Interviewer: The target is a bacterial DNA helicase, possibly just one domain of it: MRKYGRVSEVDSENLMYAVIREVLSESDYSKYDVVMHVPLRMILSDLTKLNTRELSFATNHLTHVDFLIFSRLTHQPILVVEVDGFAYHNNEKQRERDQVKNAVLEKYNVPILRLSTVGSGEKQKLISALESMNVT

The starting nanobody, numbered sequentially along its chain, is: QVQLAETGGGLVQPGGARTLSCAASESPSNMVLLGWYRQAPGKPRELVAEITRDGQTNYGDSLKGRFTISRDNAANTVNLQMNNLAPEDTALYYCNALYKRRRLLEDYWGQGTQVTVSS

Predicted complex (target, then binder):
């Protein structure tokens, strides 16, 4: 099976999870851990900063982030990682939902790394994201 | 939003050389990682070269020594020098940038430029 030729959405998430685990196994990042498919509302400290559209979006039980990197000690959110799906081209609908999700996370100062594909090069993109946020 | 423009593609003889250039529509100071990828027919897209904001470079396996990525500070571009080209280097070459805006990092892709090495 080719590495990227028939990657399903599940396969792409598993590949990205492995990349994240590899990065977090390095000593500079061993204080962090990762969890998949986290409901958006679980990342937010409260709901008081959200307008009506954002509130409806964030409290929807199907609304989640692909990956949450968090501090092992404090459980504070460190970085949300989102990977666009490969199985379907719902780019217009997904783009709108991503914009609302980005806005919600920005209001709560939660950084986001959004990648359009999973393949080679994601390790350095993740390292660059972590370094650009001074989260060493 | 961020727009990436690749130039420099085309036909080249085996053993030849070619430089690809990528210009971005927004400030390079917010581009934490710049890179080149390629996709040959029937193959997945693969990393060719990348360069960090600090100038650290990484290359795809098997491409070291033949390909060199660099930044042109005067032109605000990232360039890929390709030497000793072979038919297996025939591919659509894409510029990629990881762009930071506040707390959001997103990657952006150019439309690609075709490099064809005829035998």
């Amino acid at each position: 099976m080719r590495k990227y030729g028939r990657v399903s959405e599940v396969d792409s998430e598993n590949l990205m999870y492995a990349v994240i685990r590899e990065v977090l196994s390095e000593s500079d990042y061993s204080k962090y851990d990762v969890v998949m498919h986290v409901p958006l509302r679980m990342i937010l400290s409260d709901l008081t900063k959200l307008n009506t559209r954002e509130l409806s979006f964030a409290t929807n039980h199907l609304t989640h982030v692909d990956f949450l990197i968090f501090s092992r000690l404090t459980h504070q959110p460190i970085l949300v990682v989102e990977v666009d799906g490969f199985a379907y081209h719902n780019n217009e609908k997904q783009r709108e939902r991503d914009q609302v999700k980005n806005a919600v996370l920005e209001k709560y100062n939660v950084p986001i790394l959004r990648l359009s594909t999973v393949g080679s090069g994601e390790k350095q993109k993740l390292i660059s994201a972590l370094e650009s946020m001074n989260v060493t | 939003q961020v727009q990436l423009a690749e130039t420099g593609g085309g036909l080249v003889q085996p053993g030849g050389a070619r430089t690809l250039s990528c210009a971005a529509s927004e400030s390079p100071s917010n581009m934490v990682l710049l890179g080149w990828y390629r996709q040959a027919p029937g193959k997945p897209r693969e990393l060719v070269a990348e360069i960090t904001r600090d100038g650290q470079t990484n290359y795809g396996d098997s491409l070291k020594g033949r390909f060199t990525i660099s930044r042109d500070n005067a032109a605000n571009t990232v360039n890929l020098q390709m030497n000793n080209l072979a038919p297996e280097d025939t591919a659509l070459y894409y510029c990629n940038a990881l762009y930071k805006r506040r707390r959001l990092l997103e990657d952006y892709w150019g439309q690609g430029t075709q490099v064809t090495v005829s035998s």

Designer: Every structure and binding effect here is computed rather than measured.

Interviewer: What does L33N, in the binder's CDR1, do?

Designer: Predicted affinity is about unchanged, so the starting design remains the baseline. Leu33 rests against the target's helical Gln124 and Lys125, whereas asparagine only grazes Gln124 and Ser128. Binder Val32 gains contact with Ser128, perhaps compensating.

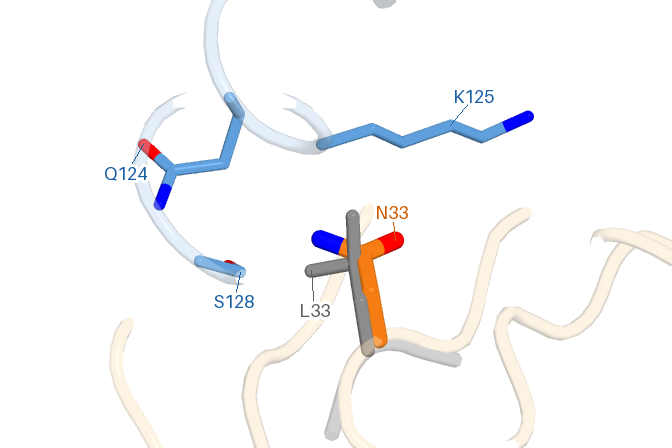
L33N beside target Gln124, Lys125 and Ser128, with the old side chain gray, the new one orange and the target blue. Here and below, any dashes link polar atoms that lie close in one sampled model; the description keeps to bonds found in a majority of the models.

Interviewer: And D107E, in CDR3?

Designer: It is predicted to be harmless, but no gain, and is not kept. Like aspartate, glutamate forms a salt bridge with target Lys125, touches Leu115 and hydrogen-bonds to the backbones of Arg114 and Ser116. Another bond to Ser116 disappears, as does binder Arg103's salt bridge to target Glu106, apparently at little cost.

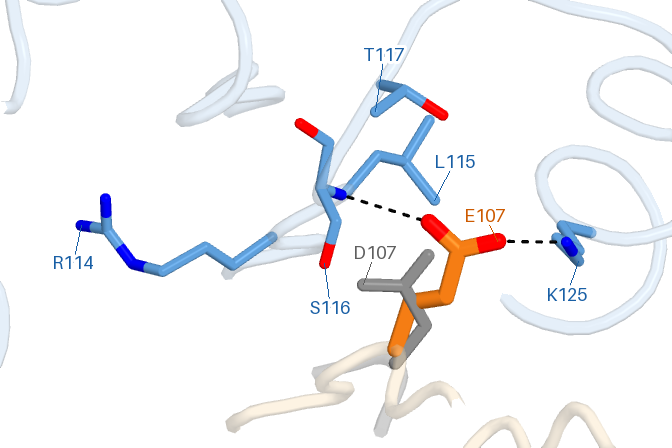
D107E with target Arg114, Leu115, Ser116 and Lys125.

Interviewer: What about L98D, also in CDR3?

Designer: Predicted affinity falls sharply, and the baseline stays. Leu98 lies against target Leu113 and Lys125, while the mutant has no reliable placement. Aspartate probably removes a hydrophobic contact and puts charge on a greasy surface, despite the nearby lysine.

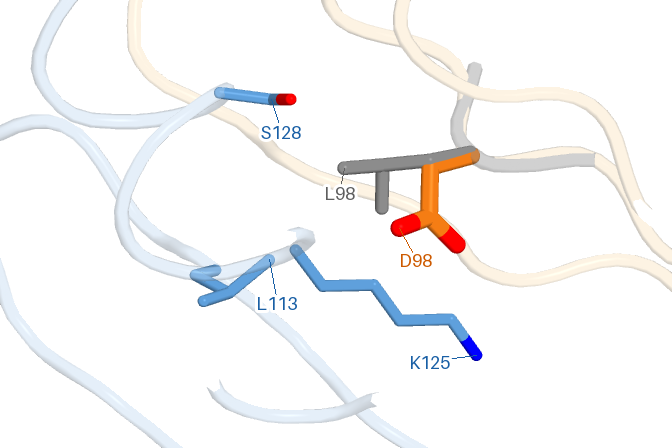
L98D overlaid on the baseline pose, near target Leu113 and Lys125.

Interviewer: Suppose L98D comes with R103K and D107I?

Designer: That mutant scores far below the baseline and is dropped. Its position on the target is uncertain. Binder Arg103 normally pairs with target Glu106, hydrogen-bonds to Asn109 and touches Pro111, and isoleucine cannot reproduce Asp107's salt bridge. But L98D is very unfavorable alone, so the other edits cannot be judged.

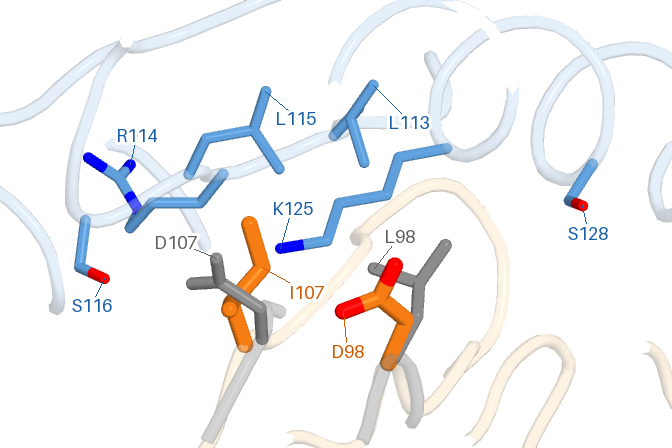
D107I and L98D overlaid on the baseline pose, near target Leu113, Ser116 and Lys125.

Interviewer: How does L105K fare in CDR3?

Designer: It is predicted to be very harmful and is left behind. Leu105 makes backbone hydrogen bonds with Ile112 and Arg114 of a target strand, while its side chain nestles against Leu113 and Ala129. With lysine, no dependable complex emerges, plausibly because this hydrophobic site cannot accommodate a charge.

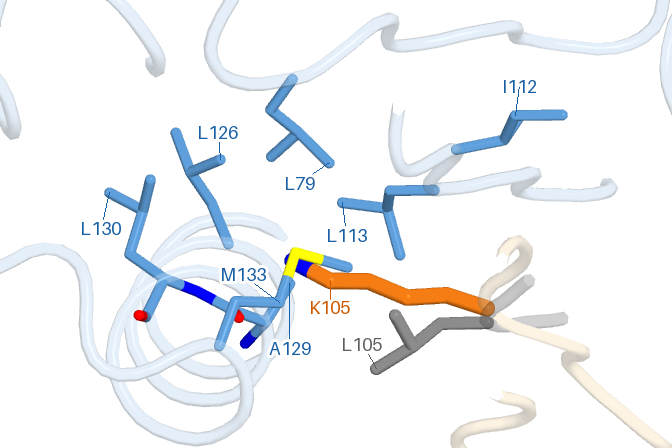
L105K overlaid on the baseline pose, among target Ile112, Leu113, Ala129 and Met133.

Interviewer: What happens with N58P, in CDR2?

Designer: Predicted affinity rises, and this mutant becomes the baseline. Asn58 hydrogen-bonds to target Gln124, and proline lies against that same residue instead. The polar bond seems dispensable. Proline's ring may fit well or stiffen the backbone, though the contacts cannot settle which.

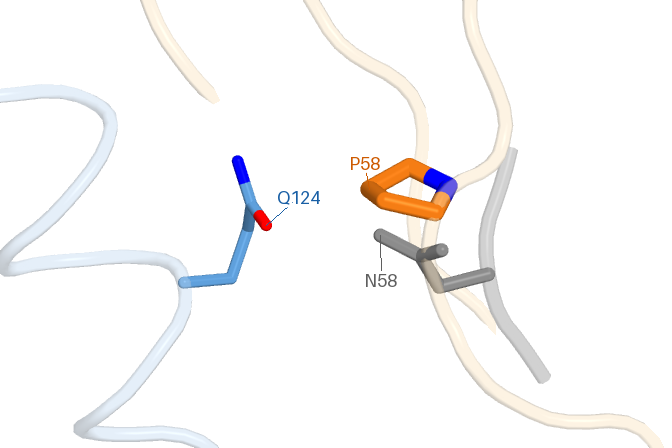
N58P beside target Gln124, with the old binder overlaid on the new pose.

Interviewer: And D107S on that baseline?

Designer: Predicted affinity is much lower, so Asp107 stays. Serine keeps the backbone bond with target Arg114 but loses Leu115, the Ser116 hydrogen bonds and the Lys125 salt bridge. Binder Tyr37 picks up a bond to Lys125, apparently not enough. This position seems to need an acid's reach and charge.

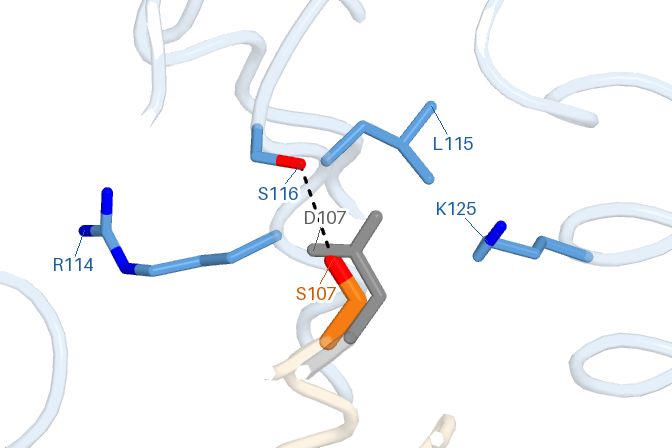
D107S with target Arg114, Leu115, Ser116 and Lys125.

Interviewer: What of E50Y in CDR2, together with L105W and D107V?

Designer: The combination is computed to be strongly unfavorable and is discarded. No trustworthy pose remains to inspect. Binder Glu50 normally touches target Gln124. Valine removes the acid facing Lys125, and tryptophan may crowd the site by Leu113, but no edit can be singled out.

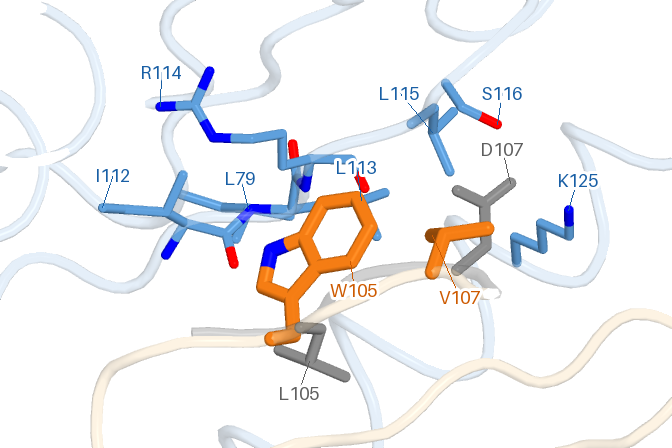
L105W and D107V overlaid on the baseline pose, near target Leu113, Ser116 and Lys125.

Interviewer: How about L33F and E50S, with E106D in the binder's CDR3?

Designer: This mutant scores below the baseline and is set aside. Phe33 keeps target Lys125 but loses Gln124, and neither Ser50 nor Asp106 holds a lasting contact, though the binder's original Glu106 only brushed target Arg114. The nanobody shifts, gaining some contacts but losing bonds from its Leu47 to target Ser120, Arg102 to Glu106, and Arg103 to Asn109. That rearrangement may explain the decline.

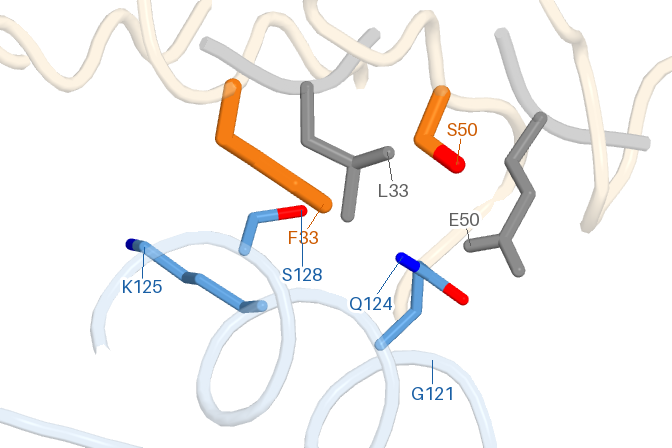
L33F and E50S near target Gly121, Gln124 and Lys125.

Interviewer: What comes of V32P in CDR1, plus L105F and D107E?

Designer: Predicted affinity is higher, and all three enter the baseline. Phe105 keeps leucine's backbone bonds and its contacts with target Leu113 and Ala129, and also reaches Ser132 and Met133. Pro32 only skims Ser128 and Ser132. Glu107 loses the backbone bond to Arg114 but holds Ser116 and Lys125, which binder Tyr37 now bonds to as well. Fuller hydrophobic packing by phenylalanine is a plausible reason, especially as D107E was neutral earlier, but it is not isolated.

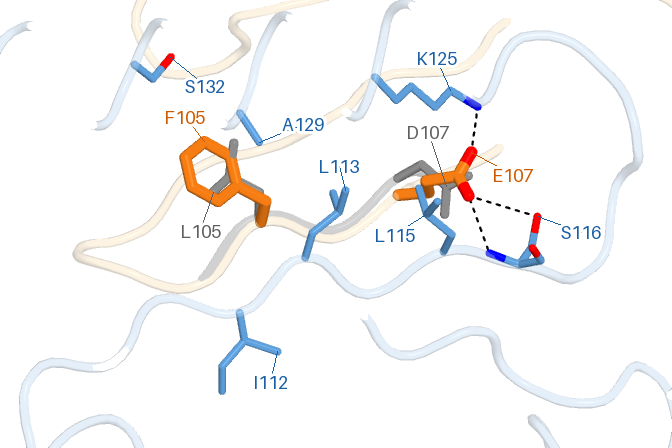
L105F and D107E with target Leu113, Ser116, Lys125, Ala129 and Ser132.

Interviewer: And N96E, in CDR3?

Designer: It scores level with the baseline, so Asn96 stays. A hydrogen bond to target Lys125 becomes a salt bridge. That lysine already pairs with binder Glu107, so another acid may only repay the cost of shedding its water.

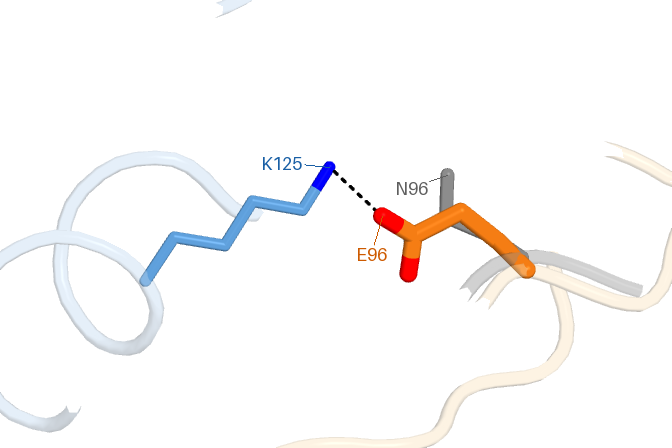
N96E beside target Lys125.

Interviewer: What does L104I do in the same loop?

Designer: Predicted affinity hardly moves, and the edit is not adopted. Isoleucine preserves leucine's contact with target Ile112 and adds one with Asn102. Either hydrophobic shape seems to serve.

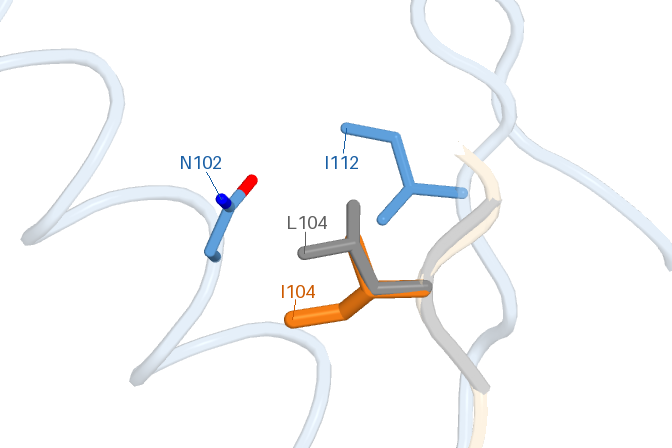
L104I with target Asn102 and Ile112.

Interviewer: Take P32T, R103F and F105L together.

Designer: Predicted affinity falls steeply, leaving the baseline in place. Thr32 gains a hydrogen bond to target Ser128. Phe103 still covers Pro111 but cannot make arginine's salt bridge to Glu106 or its bond to Asn109, and Leu105 no longer reaches Ser132 or Met133. Both losses could contribute.

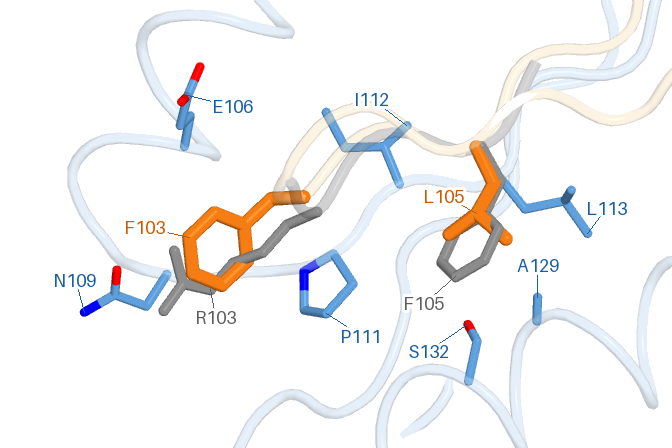
F105L and R103F with target Glu106, Asn109, Pro111, Leu113 and Ser132.

Interviewer: What about L33F, P58Y and E107M?

Designer: They are computed to be highly unfavorable together, and none is kept. Phe33 trades target Gln124 and Lys125 for Ser128, while Tyr58 still meets Gln124. Met107 touches Lys125 without a salt bridge and loses Leu115 and Ser116. Binder Arg103 also loses its bonds to target Glu106 and Asn109. The missing acid is a likely contributor, given D107S.

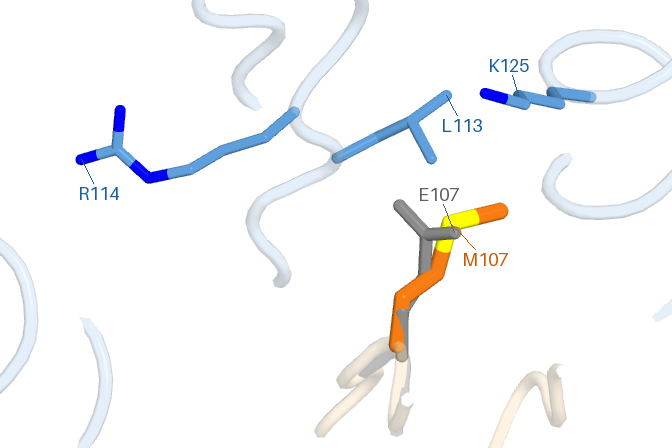
E107M near target Leu113, Arg114 and Lys125, with the old binder overlaid on the new pose.

Interviewer: And L33I alone?

Designer: It is predicted to be harmful, so Leu33 stays. Isoleucine retains target Gln124 and Lys125 and adds Ser128. Binder Arg103 loses its salt bridge to target Glu106, but that also happened in neutral mutants, so the contacts leave this result unexplained.

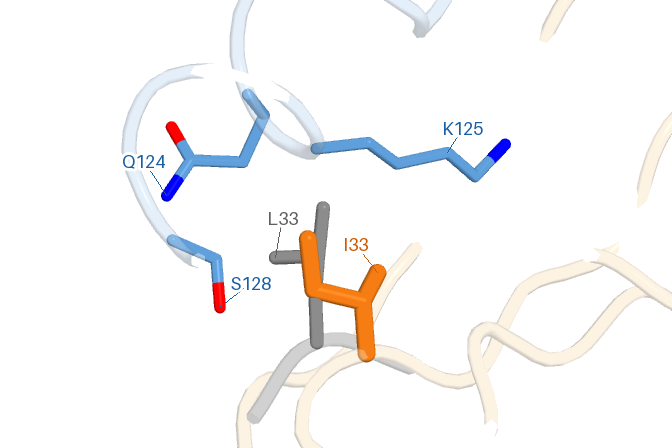
L33I with target Gln124, Lys125 and Ser128.

Interviewer: Which design comes out best overall?

Designer: The one carrying V32P, N58P, L105F and D107E, which has a confidently modelled interface and far higher predicted affinity than the start: QVQLAETGGGLVQPGGARTLSCAASESPSNMPLLGWYRQAPGKPRELVAEITRDGQTPYGDSLKGRFTISRDNAANTVNLQMNNLAPEDTALYYCNALYKRRRLFEEYWGQGTQVTVSS

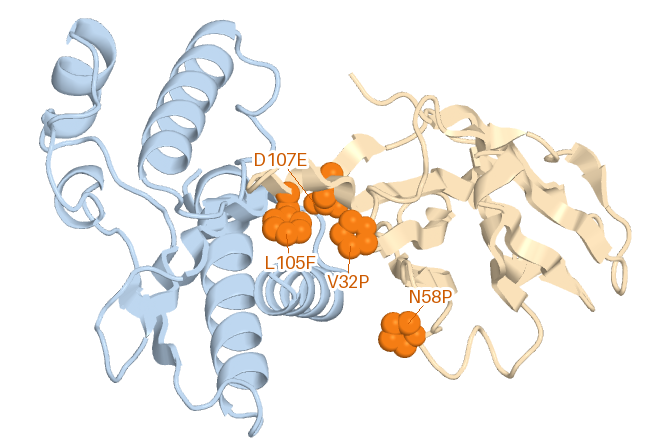
The final complex, with the target pale blue, the binder pale orange and the changed side chains as orange spheres.

Interviewer: What does this target want from a binder?

Designer: The predictions favor a CDR3 that runs along the target's strand, with binder positions 103 and 105 bonding to the backbone of Ile112 and Arg114. Beside it, they favor hydrophobic side chains against target Leu113: leucine at 98 and, in the best design, phenylalanine at 105, reaching toward Met133. Position 107 needs an acid, aspartate or glutamate, to engage target Lys125 and Ser116.

Around that core, the favored design has Arg103 facing target Glu106 and Asn109, with Pro58 and Leu33 against Gln124. Binder position 96 accepts asparagine or glutamate, and 104 leucine or isoleucine. The predictions argue against aspartate at 98, lysine at 105, isoleucine at 33 and losing the acid at 107, and an extra contact alone is no guarantee of a gain.